# Reading the edits to a flavodoxin minibinder

How can a small helical protein cover a patch of aromatic rings and methionines while accommodating the charged lysines beside them? That is the problem posed by this site, built mostly from loops, on a flavodoxin from Oscillospiraceae. Every structure and binding change here comes from computation, and none from measurement.

Target sequence: MKIAVRYYTRSGNTKKLAEAIADAVKVDAKDVTIPLMEKADILFLGCSYYAFDVDEAVKNFISENRKNIGKIVCFGTSAMMKSMIKPVKKVADAAGVQVAKDDFHCKGSFGPMHKGKPDENDLKRAADFAKMIMEQ

Starting binder, 78 residues: MRKFEELFKEAMKLMTEFVIVAENGGKEEKLKELLDKLVEVYKESDNEEFKEFIKEEVVELLKQAGLPVEDFLKAIEQ

Computed backbone of the complex, before any changes:
Amino acid sequence: MKIAVRYYTRSGNTKKLAEAIADAVKVDAKDVTIPLMEKADILFLGCSYYAFDVDEAVKNFISENRKNIGKIVCFGTSAMMKSMIKPVKKVADAAGVQVAKDDFHCKGSFGPMHKGKPDENDLKRAADFAKMIMEQ
Amino acid sequence: MRKFEELFKEAMKLMTEFVIVAENGGKEEKLKELLDKLVEVYKESDNEEFKEFIKEEVVELLKQAGLPVEDFLKAIEQ
């Protein structure tokens, strides 16, 4: 089974989660500017949800790499949304890419709000989530 | 009626300002003004997930500032 971890982040919050997930599944975390050079059976895809949509970089990554994506497993940080599945699935469906029903989400710091997030417990929970996905 | 995106941006701005004012020994009058505006945003929205978000975050902000939550909770239920 081939696994990849890709993330988009503006503040570094989602990168912290991506690194914890990648360590748990024994791969390197890379940002979405790095293409998939071979098929990943599972792609852990991390992004932040602001407004109503994912960033264009995430949309482009899914479209350009669609033939190398077996299934997307979403993770991310946000101020409000408890799941990144809906906005990611909107893009993935258009590209013919499957999105898993399970995801991981936690709060991330922004300005003076949620200082210290993701914290050490959030990173542990992300790693445990990744191991759970691998055991399915 | 403002669209969800505009309400979300306003709520985030108000919460950010509340934290800054509270952390800098802000006046009770200013904090009250910010809370009243957050109640207004809450009541204007028809998005239940967003309304629950405002409720949860403002309650947490009040507790962190050592302020009572009851008046806010009563105001959003009217």

Each variant is made from, and compared with, the best design so far, called the baseline.

## Phenylalanine 4 to leucine, glutamate 49 to aspartate, glutamate 57 to leucine

The starting binder has no reliable placement on the target, so its contacts are unknown. What follows from trimming Phe4 in helix 1 while shortening one helix 3 acid and removing another?

Result: Predicted affinity is lower, and the edits are dropped. There are no contacts to explain why.

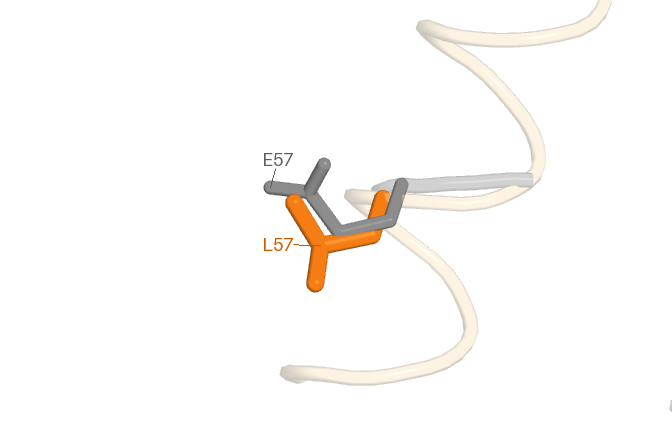
Glutamate 57 to leucine, with the old side chain gray and the new orange; target residues, blue elsewhere, are too distant to appear. Here and below, any dashes link polar atoms that lie close in one sampled model; the text counts only contacts that most of the models share.

## Valine 19 to arginine, isoleucine 20 to leucine, glutamate 49 to asparagine

Helix 1 gains a positive charge and a reshaped hydrophobic side chain, while helix 3 loses an acid. How does the variant compare?

Result: It is inferior by the score, and its position on the target remains uncertain.

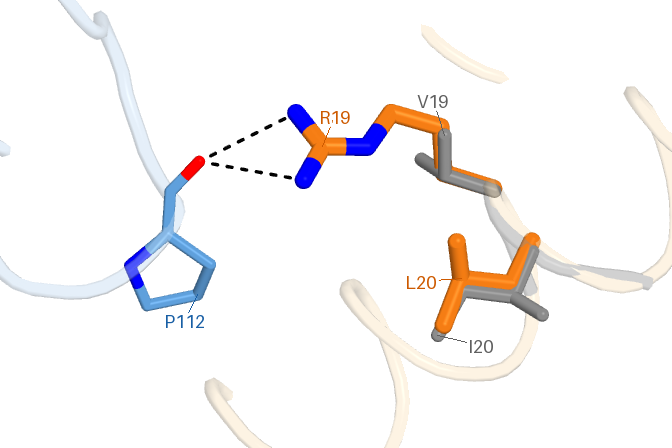
Valine 19 to arginine and isoleucine 20 to leucine, with target Pro112.

## Methionine 12 to glutamine, glutamate 49 to serine, leucine 61 to valine

What if position 12 in helix 1 turns polar and two helix 3 side chains shrink?

Result: Predicted binding is reduced, with no dependable complex to suggest a cause.

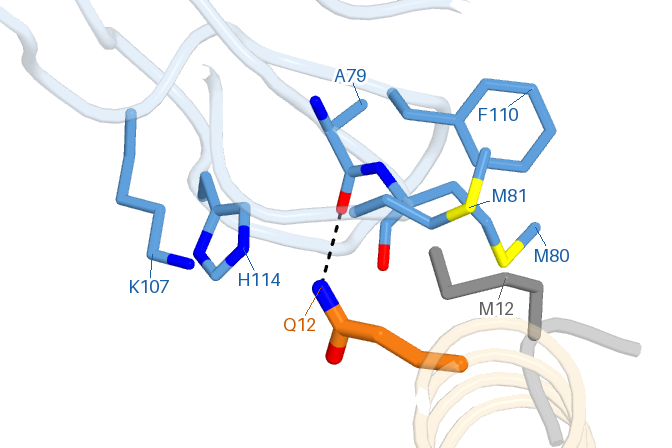
Methionine 12 to glutamine, with target residues including Met80 and Phe110.

## Glutamate 5 to lysine, leucine 31 to isoleucine

Does a charge reversal in helix 1 matter when paired with a conservative swap in helix 2?

Result: The pair is predicted to be roughly neutral. The starting design remains the baseline.

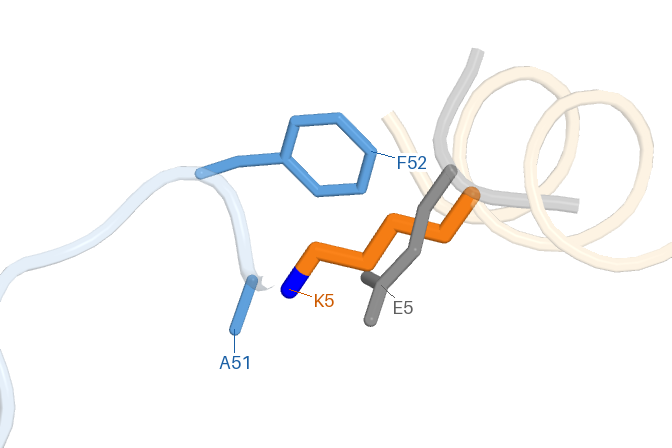
Glutamate 5 to lysine, with target Ala51 and Phe52.

## Isoleucine 20 to valine, glutamate 49 to aspartate

These side chains, in helices 1 and 3, each lose a carbon but keep their character. What is the effect?

Result: Predicted binding is essentially unchanged, and neither edit is kept.

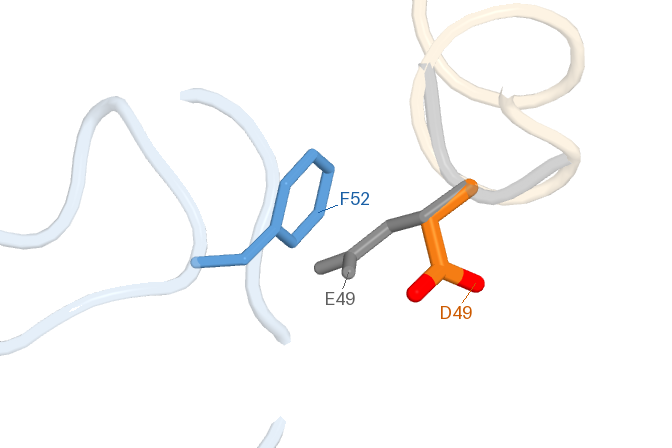
Glutamate 49 to aspartate, with target Phe52.

## Isoleucine 20 to proline, glutamate 23 to arginine, glutamate 57 to aspartate

How does the binder fare with a proline and a reversed charge in helix 1, plus a shorter acid in helix 3?

Result: Predicted affinity is lower. Proline may distort the helix, but no trustworthy placement exists to support that inference.

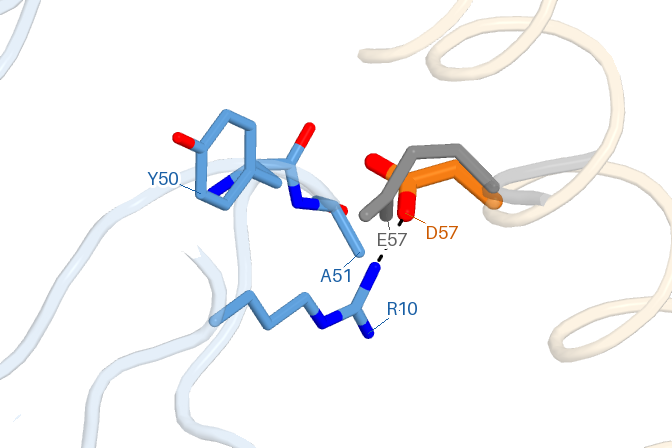
Glutamate 57 to aspartate, with target Arg10, Tyr50 and Ala51.

## Glutamate 49 to glutamine, glutamate 56 to valine

What happens when helix 3 trades two negative charges for an amide and a small hydrophobic group?

Result: The combination is predicted to be deleterious. The binder still has no clear position, leaving the reason open.

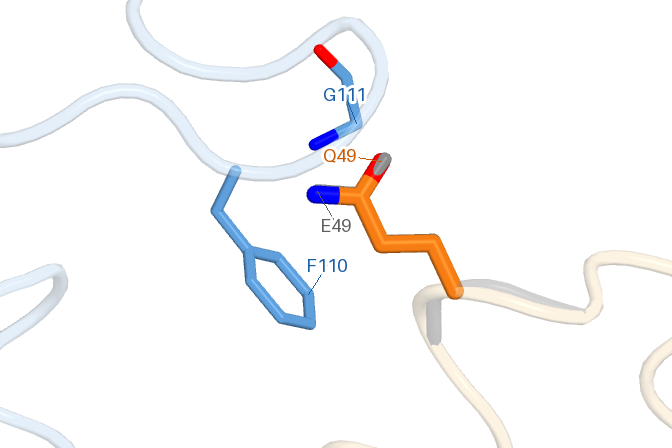
Glutamate 49 to glutamine, with target Phe110 and Gly111.

## Threonine 16 to valine, phenylalanine 53 to glycine

What happens when a methyl replaces a hydroxyl in helix 1 and helix 3 loses an aromatic side chain?

Result: Predicted affinity is higher, and this variant becomes the baseline. The binder now has a defined placement, with Val16 against target Phe110 and Pro112, and Gly53 just grazing target Met80. Valine plausibly suits that nonpolar surface, and removing the ring may let the helices approach, but neither edit is tested alone.

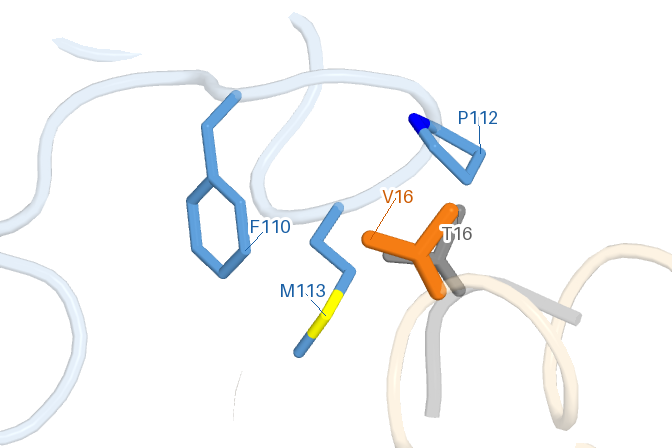
Threonine 16 to valine, with target Phe110, Pro112 and Met113.

## Phenylalanine 8 to lysine, valine 19 to proline, glutamate 49 to isoleucine

In helix 1, Phe8 lies against target Tyr50, Phe52 and Met80, and Val19 meets target Pro112. In helix 3, Glu49 touches target Met81 and hydrogen-bonds to the backbone of target Lys82. What does replacing all three do?

Result: Predicted binding is greatly reduced, and the placement becomes uncertain again. A charge among hydrophobic groups, a proline within a helix and a lost hydrogen bond could each contribute.

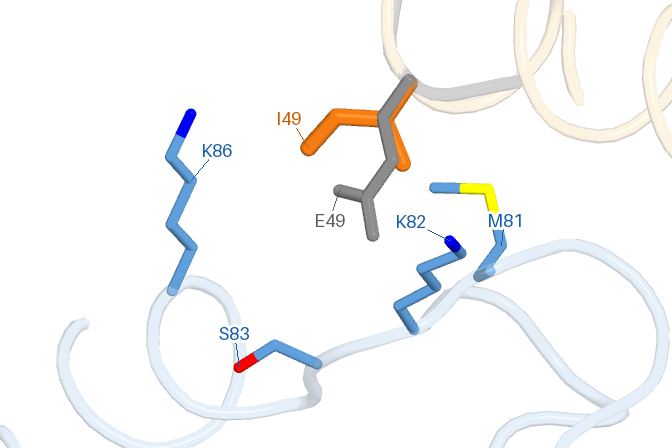
Glutamate 49 to isoleucine, with target Met81, Lys82, Ser83 and Lys86 from the baseline complex.

## Phenylalanine 8 to tyrosine, glutamate 56 to aspartate

Phe8 gains a hydroxyl beside target Tyr50, Phe52 and Met80. Glu56 in helix 3, which forms a salt bridge with target Lys82, is shortened. Does the prediction move?

Result: Predicted affinity is about the same, so the baseline stands. Tyr8 hydrogen-bonds to the backbone of target Tyr49 and contacts target Tyr49, Phe52, Met80 and Met81, while Asp56 keeps the salt bridge. Both positions seem to retain their roles.

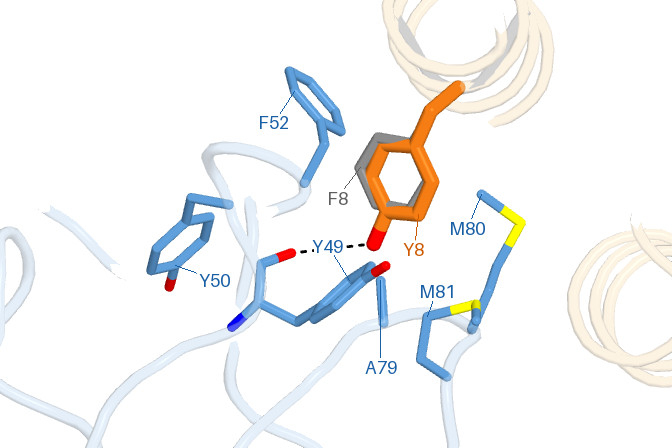
Phenylalanine 8 to tyrosine, with target residues including Tyr49, Phe52 and Met80.

## Glutamate 5 to lysine, phenylalanine 8 to methionine, leucine 61 to methionine

Glu5 rests on target Phe52, Phe8 occupies its hydrophobic patch, and Leu61 in helix 3 brushes target Met113. How do a lysine and two flexible methionines compare?

Result: Together they are predicted to be about neutral and are not kept. Lys5 only skims target Asp53, Met8 meets target Met81, and Met61 settles against target Met113. Closer packing at 61 may offset the lost ring.

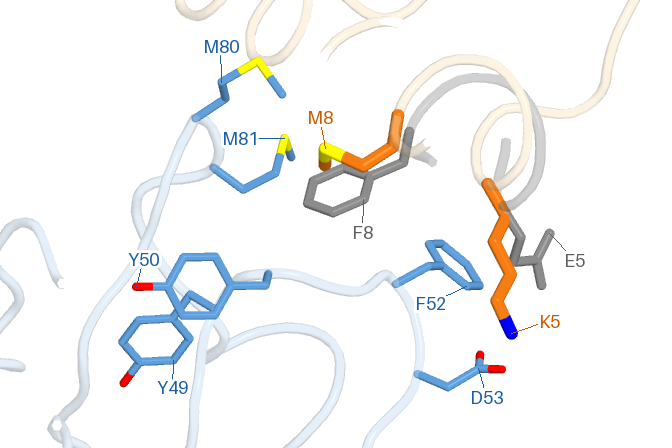
Phenylalanine 8 to methionine and glutamate 5 to lysine, with target residues including Phe52, Asp53 and Met81.

## Phenylalanine 4 to glutamate, glutamate 5 to lysine, phenylalanine 8 to tyrosine

All three helix 1 residues touch target Phe52. Phe4 also reaches target Met81, and Phe8 target Tyr50 and Met80. What comes of making this stretch more polar?

Result: The variant is superior by the score and becomes the baseline. Glu4 still contacts target Phe52, Lys5 forms a salt bridge with target Asp53, and Tyr8 covers target Tyr50, Ala51, Phe52 and Met80. Elsewhere, binder Met12 gains target Met113, Ala11 leaves target Met80, and Glu49 loses its hydrogen bond.

The new charge pair may help. However, Lys5 and Tyr8 each appear in a neutral variant, so the gain may depend on Glu4 or on the combination.

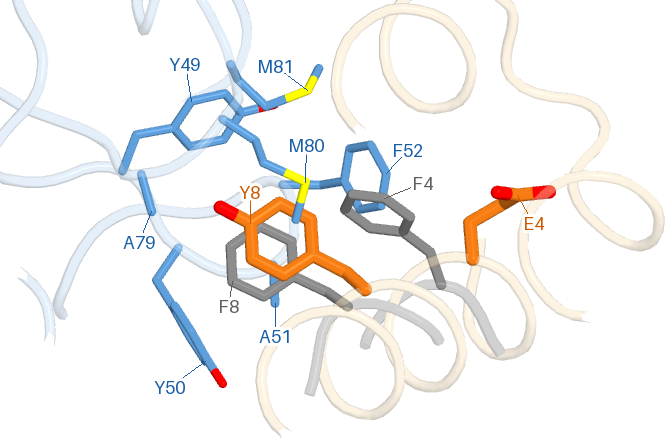
Phenylalanine 8 to tyrosine and phenylalanine 4 to glutamate, with target residues including Tyr50, Phe52 and Met80.

## Methionine 1 to valine, glutamate 49 to serine

Met1, in the binder's opening loop, lightly touches target Phe52, and Glu49 leans on target Met81. What do smaller side chains do here?

Result: Predicted affinity is much lower, and the binder can no longer be placed reliably. These modest contacts do not explain so large a loss.

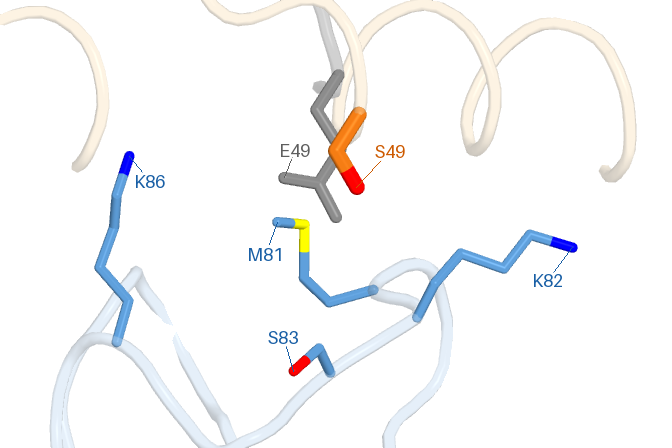
Glutamate 49 to serine, with target Met81, Lys82, Ser83 and Lys86.

## Methionine 1 to glycine, phenylalanine 50 to leucine, lysine 55 to glutamate

Met1 grazes target Phe52. In helix 3, binder Phe50 sits against target Phe52 and Met80, while Lys55 makes no lasting target contact. What do two smaller residues and a charge reversal do?

Result: Predicted binding is greatly improved, and all three edits enter the baseline. Leu50 keeps both partners and adds target Met81. Tyr8 gains a hydrogen bond to the backbone of target Met80, although Glu56 loses its salt bridge. Leucine may allow a closer fit, but Gly1 and Glu55, which lack steady target contacts, could act indirectly.

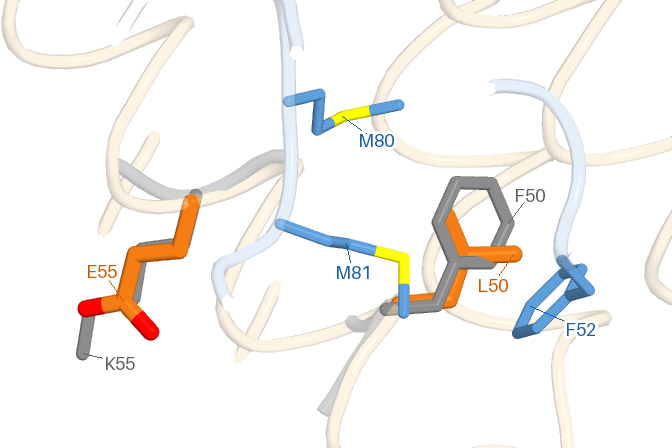
Phenylalanine 50 to leucine and lysine 55 to glutamate, with target Phe52, Met80 and Met81.

## Tyrosine 8 to phenylalanine, methionine 12 to glutamate, glutamate 57 to aspartate

Tyr8 hydrogen-bonds to target Met80, and Met12 nestles among target Ala79, Met80, Phe110 and Met113. Glu57 touches target Met80, pairs with target Lys107 and hydrogen-bonds to target His114. How do the replacements fare?

Result: They are predicted to be strongly deleterious. Phe8 lacks the hydrogen bond, and Asp57 keeps only its polar partners. Glu12 hydrogen-bonds to target Tyr50 and touches target Phe110, but leaves both methionines. Burying its charge is a likely cost, apparently not repaid by restored binder links to target Lys82.

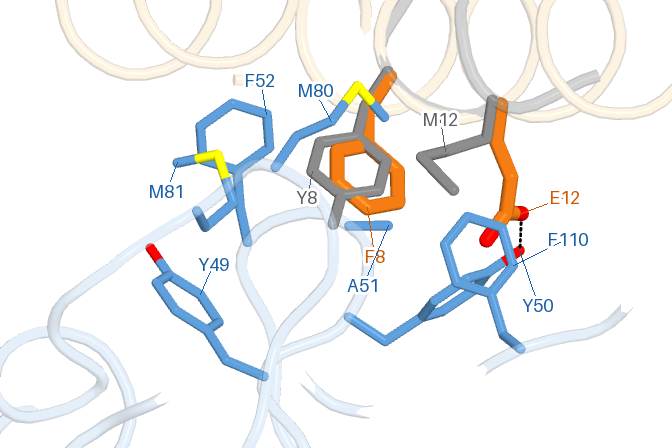
Tyrosine 8 to phenylalanine and methionine 12 to glutamate, with target residues including Tyr50, Met80 and Phe110.

## Lysine 5 to asparagine, methionine 12 to serine, glutamate 60 to tryptophan

Lys5 now rests on target Ala51, Met12 spans target Met80 and Met113, and Glu60 in helix 3 just reaches target His114. What if bulk shifts from helix 1 to helix 3?

Result: The variant is far inferior by the score. Asn5 retains target Ala51 and Trp60 covers target Met113 and His114, but Ser12 scarcely reaches target Met80 and Phe110. Tyr8 loses its hydrogen bond, and Val16 and Leu50 each lose a methionine contact. Serine probably leaves a central gap, though its effect is not isolated.

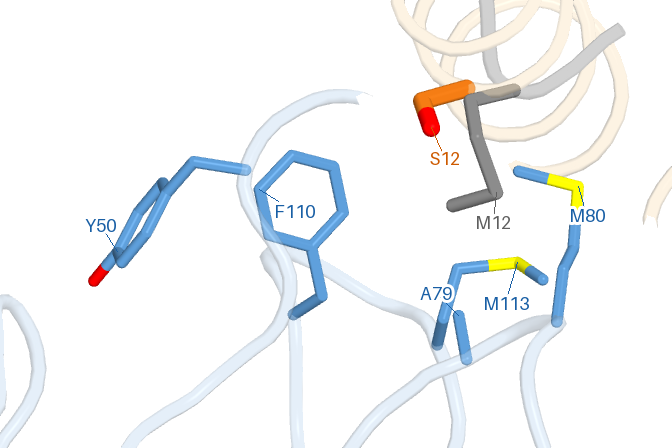
Methionine 12 to serine, with target residues including Met80, Phe110 and Met113.

## Methionine 15 to leucine, leucine 35 to alanine

Met15 in helix 1 contacts target Met80 and Met113, while Leu35 in helix 2 has no steady target partner. What does shortening both do?

Result: Predicted affinity is lower, and the baseline stays. Leu15 holds only target Met113. Glu56 regains its salt bridge, but Tyr8 loses its hydrogen bond, and Lys9 and Leu50 lose some packing. Leucine's shorter reach may matter, or Ala35 may loosen the binder's fold.

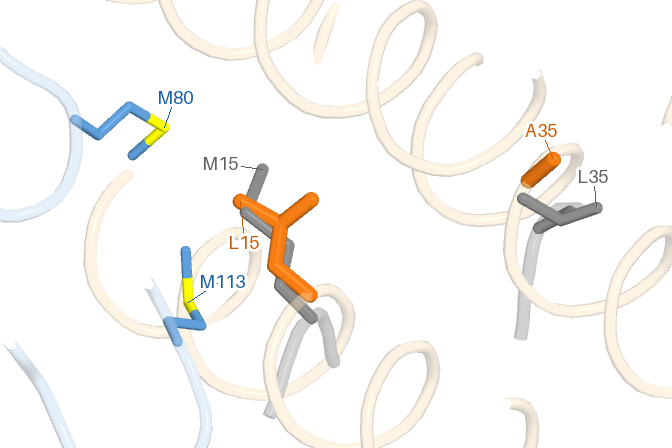
Methionine 15 to leucine and leucine 35 to alanine, with target Met80 and Met113.

## What this target wants from a binder

The best design is the variant that introduces Gly1, Leu50 and Glu55, carrying forward Val16, Gly53, Glu4, Lys5 and Tyr8. Its predicted affinity is far higher than the starting design's, and its interface is modelled with confidence.

Final sequence: GRKEKELYKEAMKLMVEFVIVAENGGKEEKLKELLDKLVEVYKESDNEELKEGIEEEVVELLKQAGLPVEDFLKAIEQ

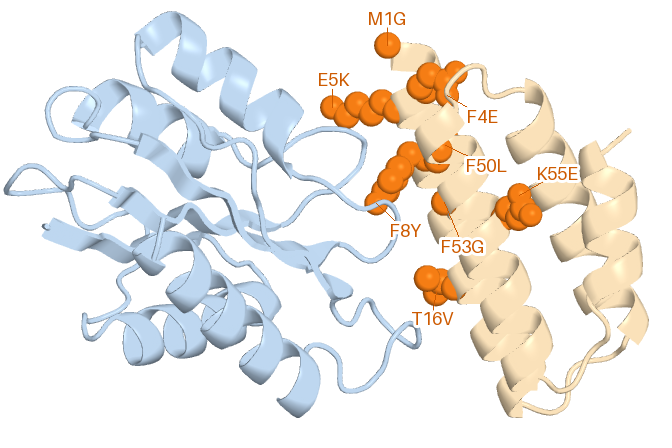
The final complex, with the target pale blue, the binder pale orange and side chains that differ from the start as orange spheres.

The predictions favor a largely hydrophobic face on helix 1. Tyrosine at 8 lies among target Tyr50, Phe52, Met80 and Met81 and adds a hydrogen bond to the target's backbone. Long, flexible methionines at 12 and 15 bridge target Met80 and Met113, and compact valines at 16 and 19 cover target Pro112. From helix 3, a medium-sized leucine at 50 joins the packing around target Phe52.

Acids suit the neighboring charges: Glu23 pairs with target Lys115, and Glu57 engages target Lys107 and His114. A salt bridge to target Lys82 appears dispensable.

Because the edits come in groups, the cautions are inferences. The predictions disfavor charged or small polar residues at 12, lysine at 8, proline within helix 1, and shortening positions 15 and 35 together. No variant that replaces Glu49 improves predicted binding, so they also favor leaving it in place.